Researcher: The site on SdhE, an FAD assembly factor from Rhodospirillaceae, mixes greasy methionine, isoleucine and leucine side chains with charged ones. How can a binder cover the former while satisfying the latter?

The target sequence is: MDLAALPPRRKRTLYRAQHRGMKEADIFIGAFAVDRLETMTDDQHDRFEALLEEHDADIMDWIMGRAEPPVAYRTDVMDMLRTFKLHP

The starting 83-residue minibinder is: MLREFIRSKYDRLKEEEESEGPSYYAGHLIYLDAIQTIRQDYPERADELLALVKFVRDSRLSDREYIRSYIEDFEKMLRVLDR

In silico complex, binder last:
Amino acid sequence: MDLAALPPRRKRTLYRAQHRGMKEADIFIGAFAVDRLETMTDDQHDRFEALLEEHDADIMDWIMGRAEPPVAYRTDVMDMLRTFKLHP
Amino acid sequence: MLREFIRSKYDRLKEEEESEGPSYYAGHLIYLDAIQTIRQDYPERADELLALVKFVRDSRLSDREYIRSYIEDFEKMLRVLDR
């Protein structure tokens, strides 16, 4: 990822994804943002940004399949998160 | 199978817990990867096993305390699989 090329709003989103306060969320959502944020469409970025307003434990439950997300978050971005793989 | 997979991850997490200078990042990766694998590769048992998962809600826990919580989740899963 080229940080210098990110618009300021997307840099802010990257920071928010990386600094959640819940270790699992910092690692997973942060890594996802590093991998995908630069190439998201503006609509995808809007959806991702809105998702980041939710509580970390809820987001992680939705990503990992412990609960179904609310209809508003059943989006292509959620599908991307659910298929994203961390590497050992 | 499934029991051997979970036991292997449990053993790796126990090694991380016992380490004196660990990369606790590895423990978080082991845990998250295991959860994804259960959901994707063992869908018939996923609902039952993933209901036992507890994402820690307190950011003030140490990395060692997080690893301990992960170990407890896997202990619960192993007990369910052993019936």
């Amino acid at each position: 990822m080229d940080l210098a090329a990110l618009p300021p709003r997307r840099k802010r989103t990257l920071y928010r994804a990386q600094h959640r306060g819940m270790k699992e969320a910092d690692i997973f959502i942060g890594a996802f943002a590093v991998d995908r944020l630069e190439t998201m469409t503006d609509d995808q970025h809007d959806r991702f940004e809105a998702l980041l307003e939710e509580h970390d434990a809820d987001i992680m439950d939705w990503i990992m399949g412990r609960a179904e997300p609310p209809v508003a978050y059943r989006t292509d971005v959620m599908d991307m998160l659910r298929t994203f793989k961390l590497h050992p | 199978m499934l029991r051997e997979f979970i036991r292997s991850k449990y053993d790796r997490l126990k090694e991380e817990e016992e380490s004196e200078g660990p990369s606790y990042y590895a423990g978080h990766l082991i845990y998250l990867d295991a959860i994804q694998t259960i959901r994707q590769d063992y869908p018939e048992r996923a609902d039952e096993l993933l209901a036992l998962v507890k994402f820690v809600r307190d950011s003030r826990l140490s990395d060692r305390e997080y690893i301990r919580s992960y170990i407890e989740d896997f202990e619960k899963m192993l007990r369910v699989l052993d019936r």

Modeller: Every structure here, and every gain, loss or tie, is computed rather than measured.

Researcher: Do the binder mutations R39L and V56M tend to improve or spoil binding?

Modeller: They are predicted to spoil it badly, leaving no reliable pose. R39, on helix 2, hydrogen-bonds to the backbone of target M64 and R82, while loop residue V56 only grazes the target. Leucine cannot make those bonds, a plausible but unisolated cause.

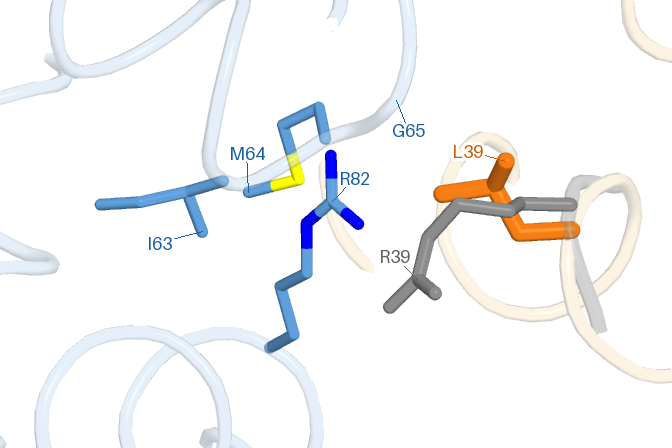
R39L overlaid on the earlier pose near target M64 and R82, with the old side chain gray, the new orange and target residues blue. Only one of the repeated predictions is pictured each time, with dashes for its possible hydrogen bonds; the text follows the consensus of the predictions, so the two can differ.

Researcher: Does D73N strengthen binding?

Modeller: No, predicted binding gets far weaker, with no settled pose. This removes a charge from helix 4, but D73 has no steady target contact, so the interface offers no explanation.

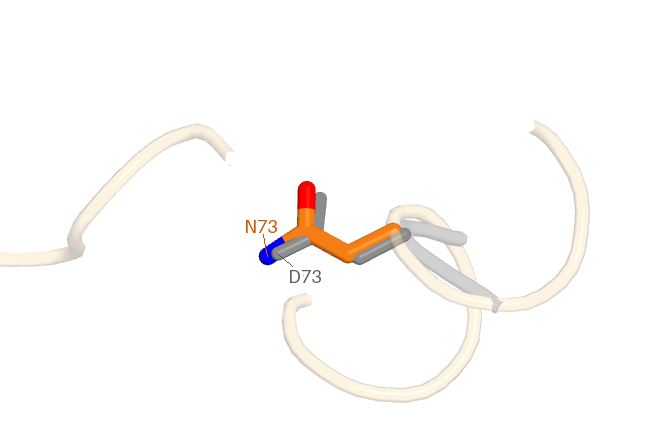
D73N overlaid on the earlier pose, with no target residue close enough to draw.

Researcher: Do L50I and F55V enhance binding?

Modeller: No, they sharply reduce predicted binding, and the pose becomes uncertain. L50, on helix 3, bonds through its backbone to target R66. Loop residue F55 rests against target M22, E24, M60, M64 and R66, a patch valine is probably too small to cover, though either mutation could contribute.

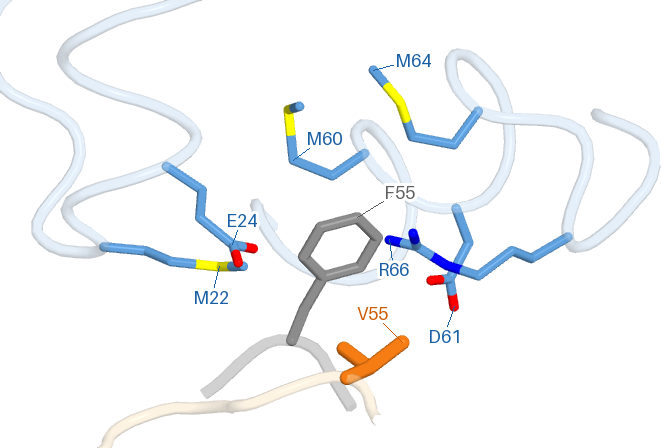
F55V near target M22, M60 and M64.

Researcher: Do H28D and S59H represent an improvement?

Modeller: No, a large predicted regression, without a dependable pose. H28, on helix 2, lies against target K23 and I27, and loop residue S59 against target G21. Charge beside isoleucine or bulk beside glycine might be responsible.

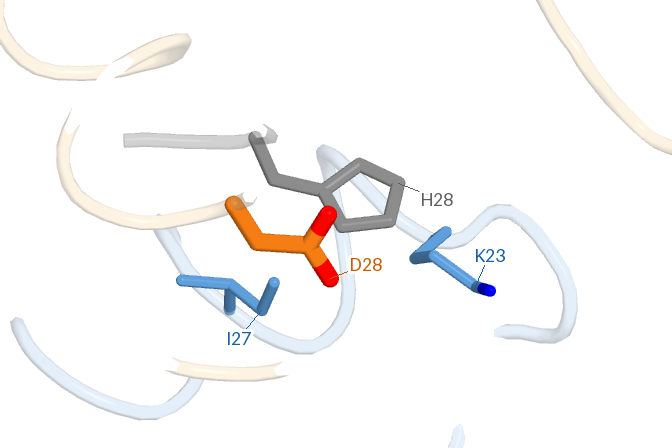
H28D near target K23 and I27.

Researcher: True or false: H28R with Y66F weakens binding.

Modeller: True, it is predicted to be far weaker, with no convincing placement. Arginine would bring positive charge near target K23. Y66, on helix 4, touches target K23 and E24, and phenylalanine lacks its hydroxyl. Their effects cannot be separated.

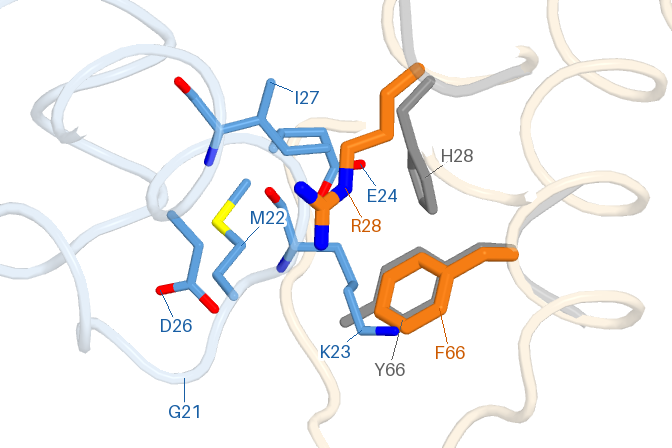
H28R and Y66F overlaid on the earlier pose near target K23, E24 and I27.

Researcher: Does F55Y tend to help or hurt?

Modeller: It hurts predicted binding and leaves the pose unresolved. A hydroxyl may be awkward to accommodate where the ring meets the target's methionines, but that is conjecture.

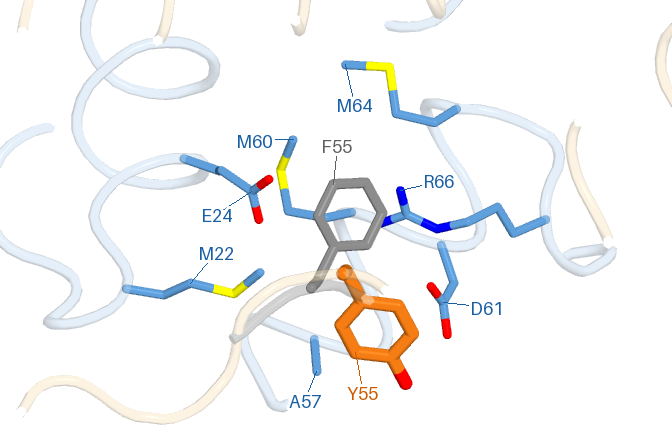
F55Y near target M22, M60 and M64.

Researcher: Do D33S and Q40D strengthen binding?

Modeller: Yes, greatly in the prediction, and this becomes the current lead. Both sit on helix 2. D33 has no steady contact, whereas serine touches target P88. Q40's hydrogen bond to target K85 becomes a salt bridge, and binder Q36 also settles against that lysine. Charge pairing plausibly helps, though the mutations share the credit.

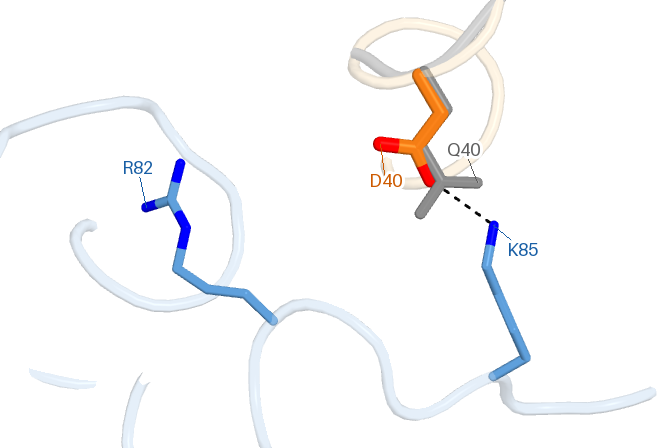
Q40D near target R82 and K85.

Researcher: Do L29I and F55W enhance binding further?

Modeller: Yes, predicted binding improves, and both join the current lead. On helix 2, I29 keeps leucine's contacts with target L86 and P88. Tryptophan retains target M22, E24, M60 and M64, adds A57 and hydrogen-bonds to D61. A broad ring with a well-placed donor seems to suit this patch, although I29 may contribute.

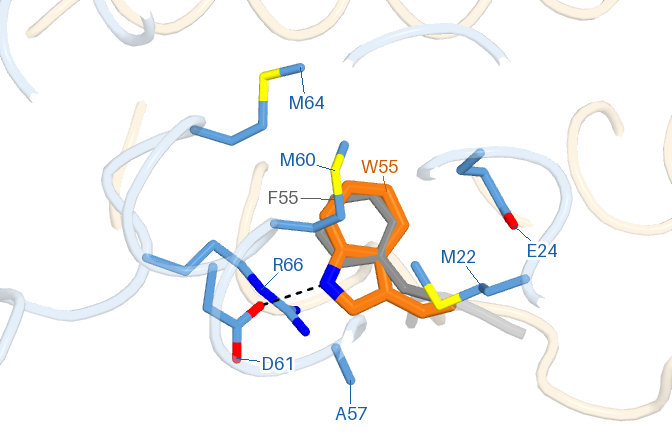
F55W near target M22, A57, M60, D61 and M64.

Researcher: Are L32A and Q36E an improvement?

Modeller: No, a severe predicted regression, with no trustworthy pose. On helix 2, L32 covers target E24, I27 and L86, while Q36 hydrogen-bonds to the backbone of target F84 and L86. Alanine shrinks the greasy surface and glutamate loses the amide donor; either could be costly.

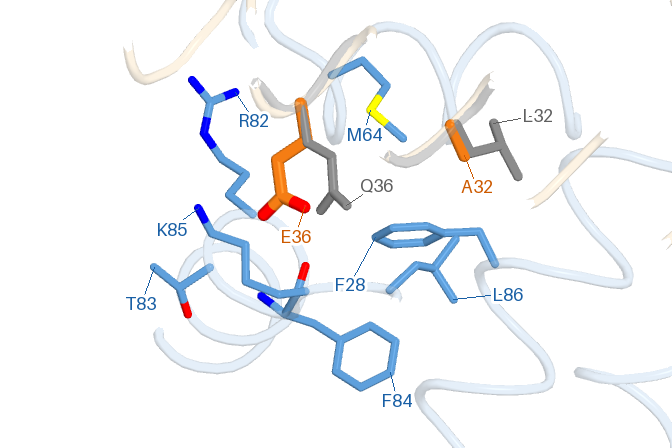
Q36E and L32A overlaid on the earlier pose near target F28, F84 and L86.

Researcher: True or false: H28W with W55L weakens binding.

Modeller: True, by a wide predicted margin. W28 leaves target K23 and reaches E24 and L86, while binder L32 loses target E24 and I27. L55 keeps target M60 and M64 and gains R66, but gives up M22, E24, A57 and the D61 bond. Crowding at 28 and thinner coverage at 55 are both plausible causes.

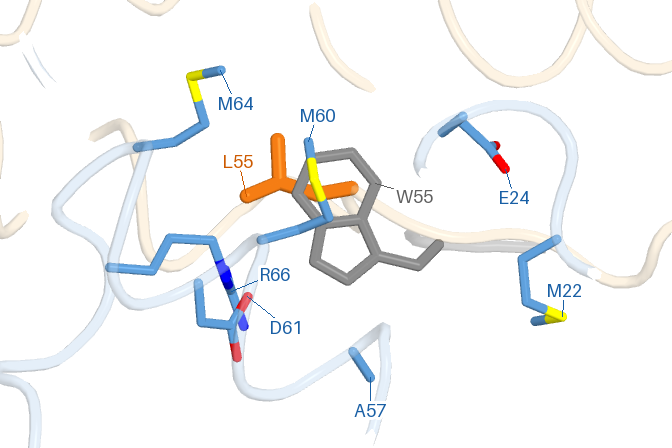
W55L near target M22, M60, D61 and M64.

Researcher: Do D40Y and D63Y tend to improve or spoil binding?

Modeller: They are expected to spoil it. Y40 touches target R82 and bonds to the backbone of target I63, but the K85 salt bridge disappears. On helix 4, D63's bridge to target K23 goes too, with no steady replacement. Binder R39 also switches backbone partners, so the cause is ambiguous.

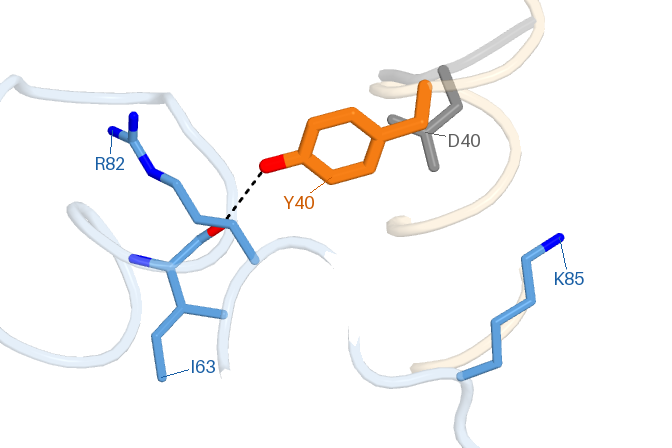
D40Y near target I63, R82 and K85.

Researcher: Does H28G strengthen binding?

Modeller: Yes, predicted binding strengthens, and the current lead takes the glycine. Histidine's contacts with target K23 and I27 nearly vanish, but binder Y24 now lies against both, and binder L32 reaches target M64. Removing the side chain may let its neighbours fit better. The gain comes despite losing binder D63's salt bridge.

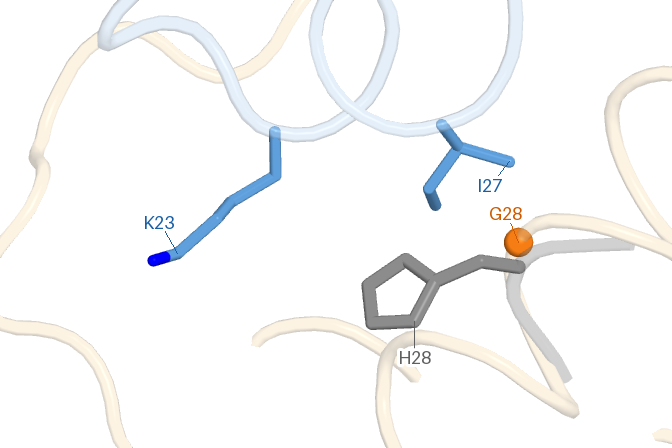
H28G near target K23 and I27.

Researcher: Does L32S enhance binding?

Modeller: No, it greatly reduces predicted binding. Leucine spans target E24, I27, M64 and L86, while serine merely brushes the last two. This single mutation suggests that the position needs hydrophobic bulk.

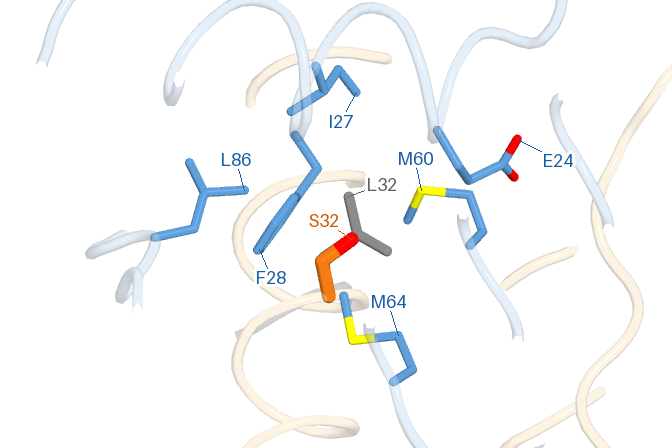
L32S near target E24, I27, M64 and L86.

Researcher: Are S33F and V56H an improvement?

Modeller: No, predicted binding is neither better nor worse, so neither is kept. Position 33 trades target L86 for P88. H56 keeps valine's backbone bond to target E24 and adds bonds to E24 and the K23 backbone, while binder L32 loses target M64. Extra contacts need not bring a gain.

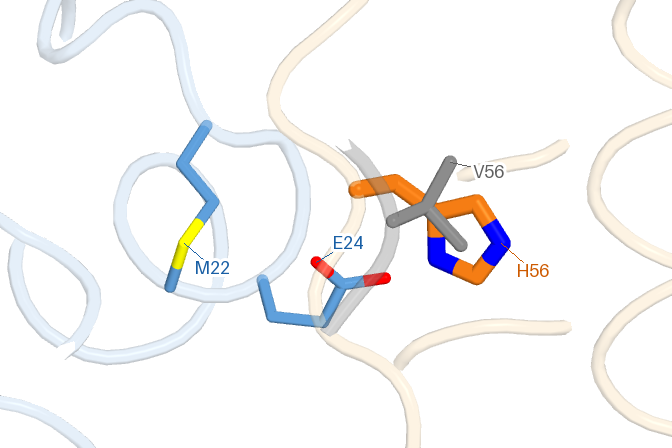
V56H near target M22 and E24.

Researcher: True or false: A51Q with Y70V weakens binding.

Modeller: False, predicted binding barely shifts, and the current lead stands. Position 51, on helix 3, skims target R66 either way. On helix 4, valine loses Y70's hydrogen bond to target E24, but binder Y66 forms one, perhaps compensating.

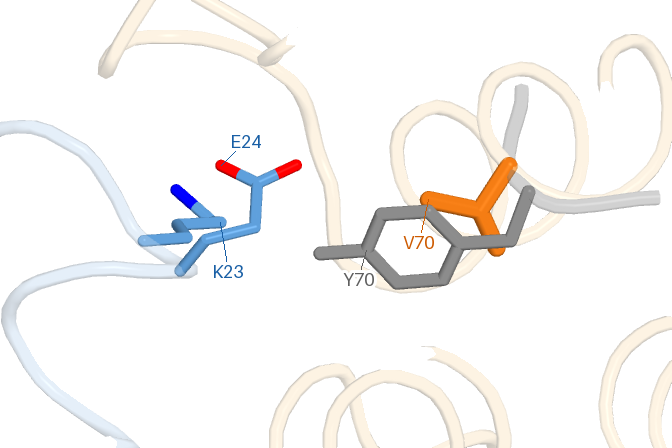
Y70V near target K23 and E24.

Researcher: Do W55V and V56L tend to help or hurt?

Modeller: They hurt predicted binding. Valine gives up tryptophan's broad packing and its bond to target D61, and L56 loses the backbone bond to target E24. Binder L50 and V53 also lose their bonds to target R66. A new salt bridge from binder R57 to target E24 apparently cannot offset this.

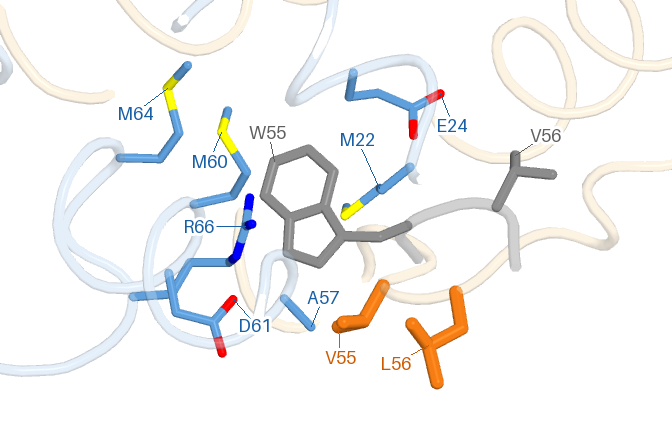
W55V and V56L near target M22, E24, M60 and D61.

Researcher: Which design comes out best, and what does this target want?

Modeller: The lead from the H28G step, which also carries L29I, D33S, Q40D and F55W. It has a confidently modelled interface and far better predicted binding than the start.

Its sequence is: MLREFIRSKYDRLKEEEESEGPSYYAGGIIYLSAIQTIRDDYPERADELLALVKWVRDSRLSDREYIRSYIEDFEKMLRVLDR

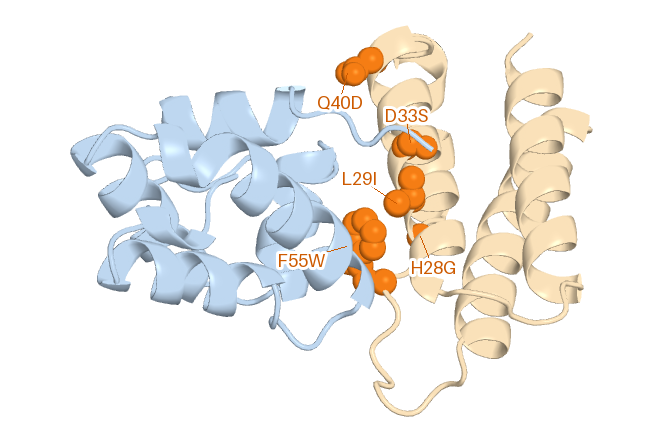
The final complex, with the target pale blue, the binder pale orange and side chains changed from the start as orange spheres.

Modeller: The predictions favor leucine at binder position 32, over target I27, M64 and L86, and glycine at 28, apparently making room for binder Y24. From paired mutations, and so less certainly, they favor tryptophan at 55 for the target's methionines and D61, aspartate at 40 opposite target K85, and Q36 and R39 for bonding to the target backbone. They argue against a small polar residue at 32, and against tyrosine at 55 or losing D73, for reasons that remain unclear. Every variant with an aliphatic residue at 55, or a newly charged or bulkier one at 28, is also disfavored, though each carries a second mutation.